Tuning a nanobody against an ArsR family regulator

The target was an ArsR family transcriptional regulator from the archaeal family Desulfurococcaceae, and the binder was a 120-residue nanobody.

Target sequence: MVEDLLKSTEGLENVMADVLRVLYVCMGSLWLSELISEYRVFVEALGGVPASEDDVRRAIDKLSEMGLVSVREGIRATMSQEGEKTYLVSLKLSSQQLSLLRNDLKISKYRDLWRYYLKTT

Starting nanobody: QVQLQESGGGLVQAGGSLRLSCAASGSIDRILATGWYRQAPGKEREFVAGINSRSFTEYADSVKGRFTISRDNDTVYLQMNSLKPEDTAVYYCAAIVLTSGGGRTVNVYWGQGTQVTVSS

Here is the predicted structure of the unmutated complex.
Amino acid sequence: MVEDLLKSTEGLENVMADVLRVLYVCMGSLWLSELISEYRVFVEALGGVPASEDDVRRAIDKLSEMGLVSVREGIRATMSQEGEKTYLVSLKLSSQQLSLLRNDLKISKYRDLWRYYLKTT
Amino acid sequence: QVQLQESGGGLVQAGGSLRLSCAASGSIDRILATGWYRQAPGKEREFVAGINSRSFTEYADSVKGRFTISRDNDTVYLQMNSLKPEDTAVYYCAAIVLTSGGGRTVNVYWGQGTQVTVSS
């Protein structure tokens, strides 16, 4: 299930896999707007073309249906007094599934890339 | 465009602690990594610590075990413990930002720097 997603290279399954990777890199939970932004940075940094926001939302919904993420409605603190109504997306993976992400090649490449930029700056 | 504001520098005795802050504003959604760097008089600027997200951190060997980088929302912190006179420098934060041109290139934005002075 997760192993097969992480092997995907295109289509909705690849978007789903990259969403899992981004959540993992960002400590397991992100507000929806942050997840979309971090997803775009992750994909672009690795030389890819990010899927549309609608496709990312569909990927999140499918992951939720599979029980791999949770989606919780909440009010995110903002600069405004009322805050912003949105969703918190969180990983719901077993320790075995998390170990697959720990060893993931895209995450490893992403880590090497930002380390390179930090040290050559 | 990204703007960075450091704070928390100052004068401290050897063995003491300081906590530096780097607040980011502007177009922060494309930041690939944030780092702390330092430059002592007559020396080249050197890497101190960096963070890309809350889970991935990197440290220079000279500060491992004494300094801790962390992130809370748009602010990156550097907790500096067991300070030594050789830690005296201007500390800069930098944001490494992925360019929007579809390439794998970056722009680097720097703060103004904050002085850290560690007396004997």

The site was mostly helical, spanning the target's Y110 to T121, the face bearing V41, E44 and A45, and a patch around V25. Structures and binding effects were all computed with a model, not measured. Numbering is sequential along each chain, not an antibody scheme. Every substitution was in the nanobody, and each mutant was built on and compared with the best design so far.

The first mutant was R30G+L32Y, in CDR1. R30 had formed a salt bridge with target E44, and L32 had rested against target Y110, W114 and Y117. The pair was predicted to impair binding. G30 made no steady contact, while Y32 also reached target V41 and A45 and hydrogen-bonded to the W114 backbone. Either substitution could have been responsible.

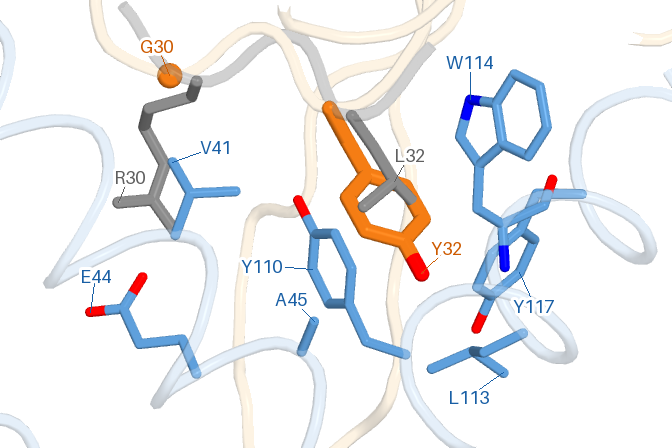
R30G+L32Y near target E44, Y110, W114 and Y117, with old side chains gray, new ones orange and target residues blue. Here and below, any dashes link polar atoms that lie close in one sampled model; the text counts only contacts that most of the models share.

R30Y+R54E replaced the same salt-bridging arginine and a CDR2 arginine that lay against target M27. This mutant was expected to be a weaker binder. Y30 touched target V41, and E54 only grazed target V25 and R111. Swapping two positive charges for a ring and an acid may have suited this glutamate-bearing surface poorly.

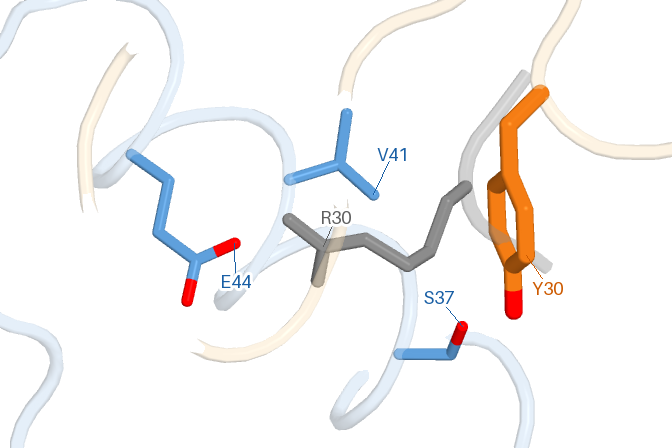
R30Y beside target S37, V41 and E44.

S53G removed a CDR2 side chain that hydrogen-bonded to the backbone of target V25 and touched C26. It was predicted to improve binding and became the best design so far. G53 made little contact, but new interactions linked nanobody N52 to target W114, the R54 backbone to target V25, and framework R71 to target E38. Glycine probably let the loop settle differently.

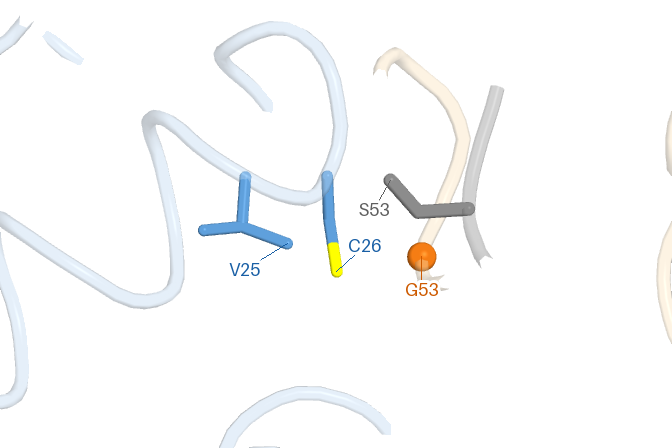
S53G beside target V25 and C26.

F56M changed a CDR2 ring that sat against target V25, I107, R111 and W114. The substitution was predicted to be tolerated, without gain, and was not kept. Methionine traded target I107 for Y110, while nanobody N52 lost its hydrogen bonds there. A flexible hydrophobic chain apparently served as well as a ring.

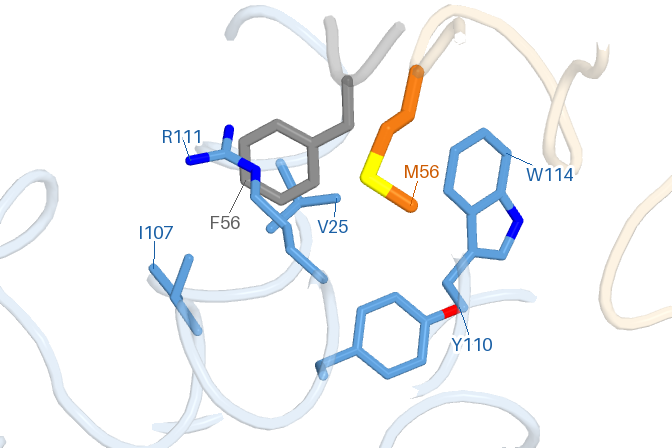
F56M among target V25, I107, Y110, R111 and W114.

L32I+G102N altered the leucine against the target's aromatic rings and a CDR3 glycine that skimmed target E44 and G47. Predicted binding was essentially unchanged, and the pair was set aside. I32 kept target Y110 and W114 but lost Y117, and N102 stayed peripheral, suggesting some latitude at both positions.

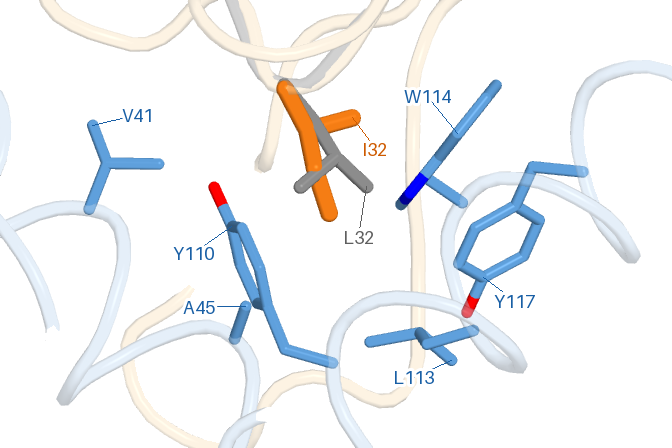
L32I near target Y110, W114 and Y117.

In R30T+L98V, the outgoing residues were the partner of target E44 and a CDR3 leucine touching target V41 and A45. This too was predicted to be tolerated and was not adopted. T30 made little contact, V98 met target A45 and Y117, and nanobody L32 picked up V41 and A45. The salt bridge therefore looked dispensable, at least in this combination.

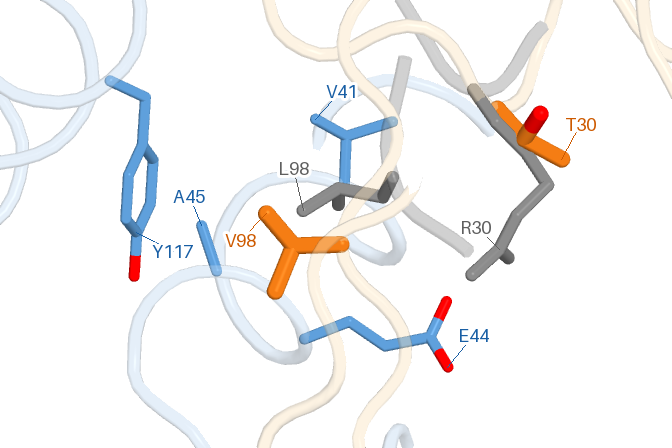
R30T+L98V near target V41, E44, A45 and Y117.

R104P replaced a CDR3 arginine that by then only brushed target Y117. The mutant was expected to bind about equally well, so the best design stood. The proline's backbone hydrogen-bonded to target Y117, an interaction that needs no long, charged side chain.

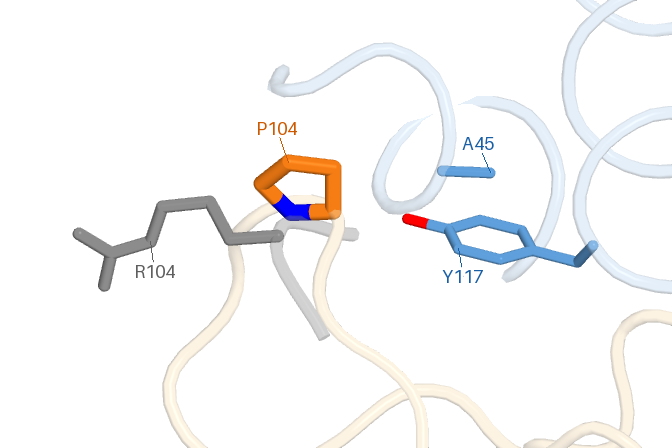
R104P beside target A45 and Y117.

Next came G50L+N52D+E58L+G103S. G50 had lain just off target W114 and L118, N52 had hydrogen-bonded to target Y110 and W114, E58 had formed salt bridges with target R115 and K119, and G103 had made only glancing contact. The combination was predicted to be severely damaging. No reliable complex was modelled, so crowding at position 50 and the lost salt bridges were only possible explanations.

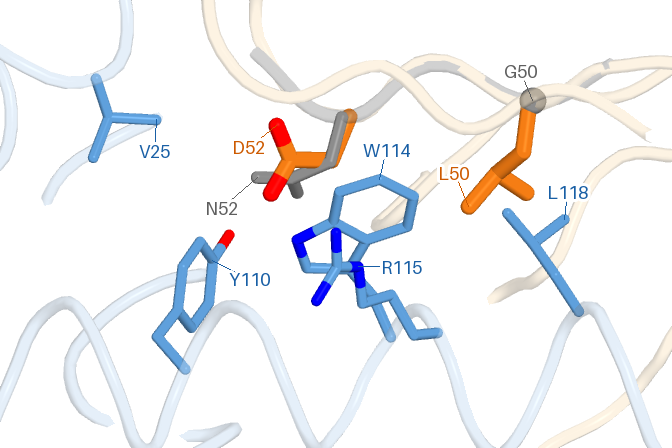
G50L and N52D laid onto the earlier design's pose, near target Y110, W114, R115 and L118.

N52Y+S55R+E58Y+V106W also changed N52 and E58, along with S55, which hydrogen-bonded to the backbone of target V25, and V106, which touched target Y117. It was predicted to impair binding. Y52 met target R111, W114 and R115, R55 reached target Y24, and W106 touched target A45 and W114. Y58 hydrogen-bonded to target K119 but could not form salt bridges. That loss, or bulk disturbing the existing packing, may have outweighed the additions.

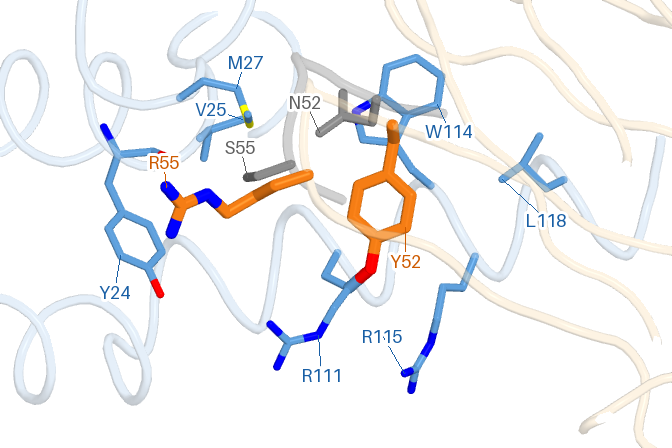
N52Y and S55R near target Y24, M27, R111, W114 and R115.

R30N+F56M+G103T+R104P revisited the partner of target E44, the ring against target W114, and two CDR3 residues loosely near target Y117. Together they were predicted to be advantageous, and all four were carried forward. N30 hydrogen-bonded to target E44, and M56 lay against target Y110, R111 and W114. The nanobody's L32 backbone gained a hydrogen bond to target W114, and R54 reached target L30 and E34. F56M and R104P had each been neutral alone, so the gain presumably involved the other substitutions or the combination.

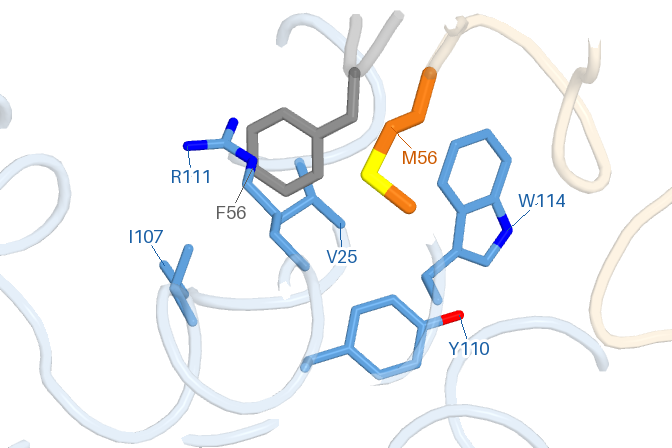
F56M among target V25, I107, Y110, R111 and W114.

L98F enlarged the leucine lying across target V41, E44 and A45. The result was expected to be a weaker binder. F98 kept V41 and A45 and exchanged E44 for Y117 on the target. Since valine had been tolerated in a pair, this spot seemed to prefer a compact aliphatic side chain.

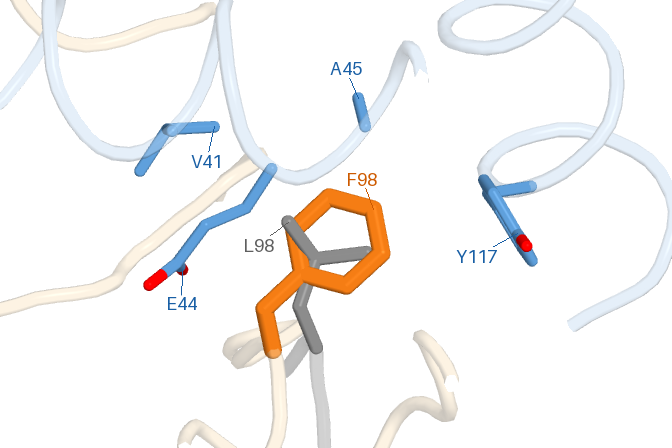
L98F near target V41, E44, A45 and Y117.

G50S added a small side chain to the glycine just off target W114 and L118. It was predicted to impair binding severely, and the model found no dependable docking arrangement. Both mutants that replaced G50 had fared this way, suggesting that the position had no spare room or needed glycine's backbone freedom.

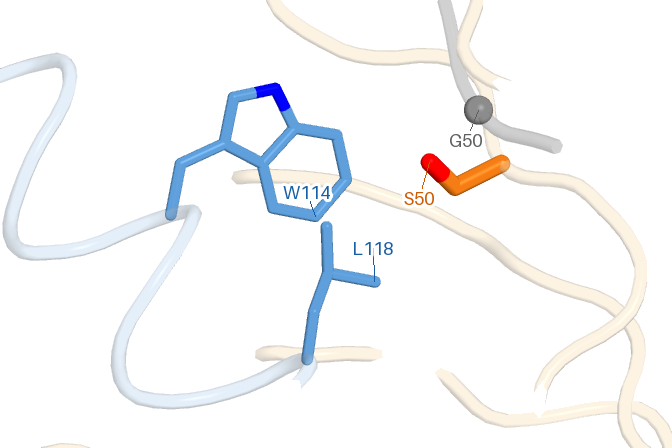
G50S beside target W114 and L118.

S55L replaced a serine that now hydrogen-bonded to the backbone of target C26 and touched M27. It was predicted to be tolerated but was not retained. Leucine lost the hydrogen bond and kept the M27 contact, so that bond was probably not essential.

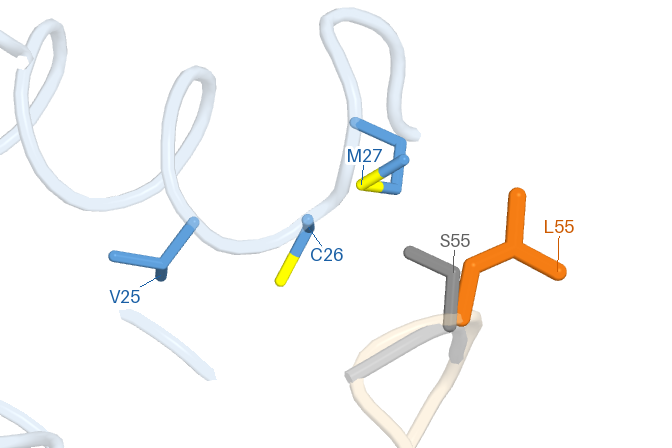
S55L beside target V25, C26 and M27.

L32W put a much larger residue where leucine met target Y110, W114 and Y117. No real change in binding was predicted, and leucine stayed. Tryptophan also reached target V41, A45 and L113 and hydrogen-bonded to Y110, but nanobody M56, I96 and L98 lost contacts, perhaps cancelling the gain.

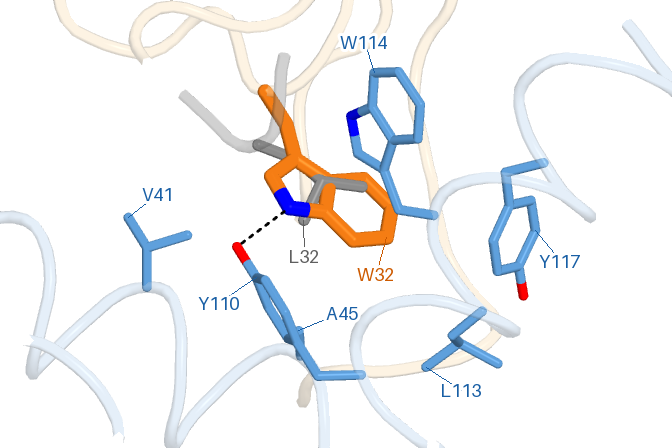
L32W among target V41, A45, Y110, L113, W114 and Y117.

N52R+S55D+M56A+G102F changed N52 and M56, both against target W114, S55 at the target's C26 backbone, and G102, which skimmed target G47. This set was predicted to be damaging. R52 formed a salt bridge with target E38, but D55 lost the backbone hydrogen bond, A56 kept only target W114, and F102 stayed marginal. Reduced hydrophobic cover at position 56 was one plausible cause.

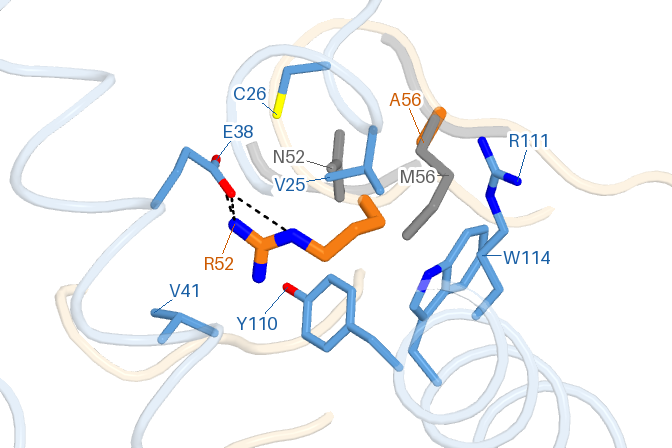
N52R and M56A near target E38, Y110, R111 and W114.

V97F+N107Y changed two CDR3 residues with no steady target contact. The mutant was expected to be a stronger binder and became the best design so far. Neither new ring contacted the target steadily, so the contacts did not explain the gain. The rings may have helped shape the loop.

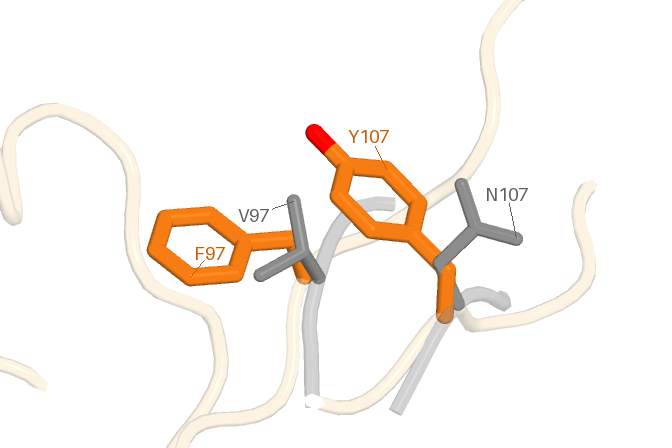
The nanobody substitutions V97F+N107Y, with no target residue close enough to draw.

L32Y was then tried alone, replacing a leucine that now touched target W114 and Y117. It was predicted to impair binding. Y32 added target V41, A45 and Y110 and a hydrogen bond to the W114 backbone, while nanobody N52 lost its bond to target E38. With tryptophan tolerated earlier, size alone was an unlikely cause, and tyrosine's hydroxyl or geometry may have fitted poorly.

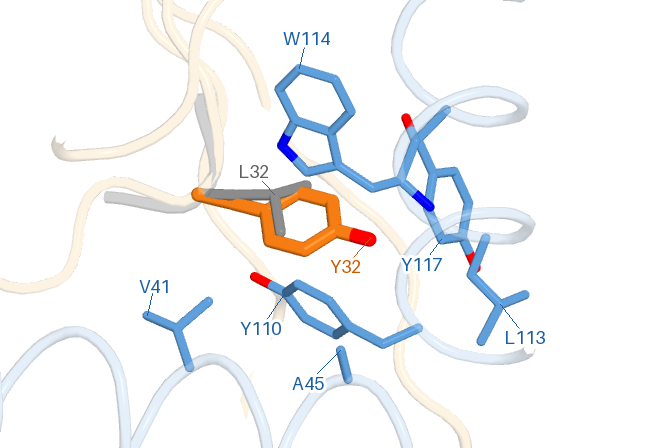
L32Y among target V41, A45, Y110, L113, W114 and Y117.

The best design overall carried R30N+S53G+F56M+V97F+G103T+R104P+N107Y. It was expected to be a much stronger binder than the starting nanobody, and its interface was modelled with confidence.

Final nanobody: QVQLQESGGGLVQAGGSLRLSCAASGSIDNILATGWYRQAPGKEREFVAGINGRSMTEYADSVKGRFTISRDNDTVYLQMNSLKPEDTAVYYCAAIFLTSGGTPTVYVYWGQGTQVTVSS

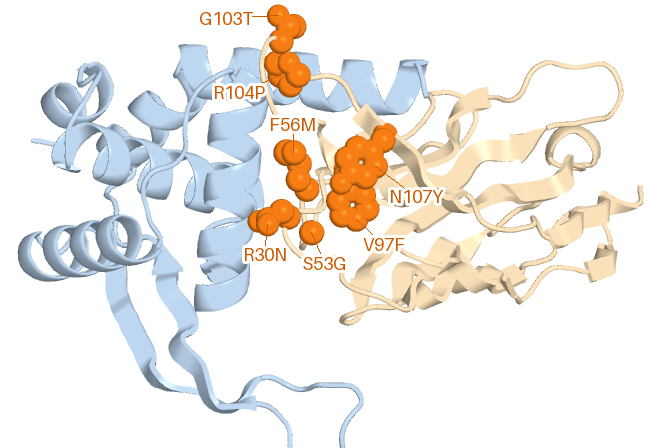
The final complex, with the target pale blue, the nanobody pale orange and side chains that differ from the start as orange spheres.

For this target, the predictions favored hydrophobic cover over W114, Y117 and L118, supplied by nanobody L32, A33, F47, M56 and V106, with framework Y37 and R45 hydrogen-bonding to the target's backbone near its end. They favored leucine or valine at nanobody position 98, facing target A45, and methionine or phenylalanine at 56. Nanobody E58, paired with target R115 and K119, and N52 looked worth keeping, although neither was changed alone. The predictions also favored glycine at 50 and 53 and the aromatic pair at 97 and 107, while allowing latitude at 55 and 104. They argued against tyrosine at 32, phenylalanine at 98 and, most strongly, a side chain at 50.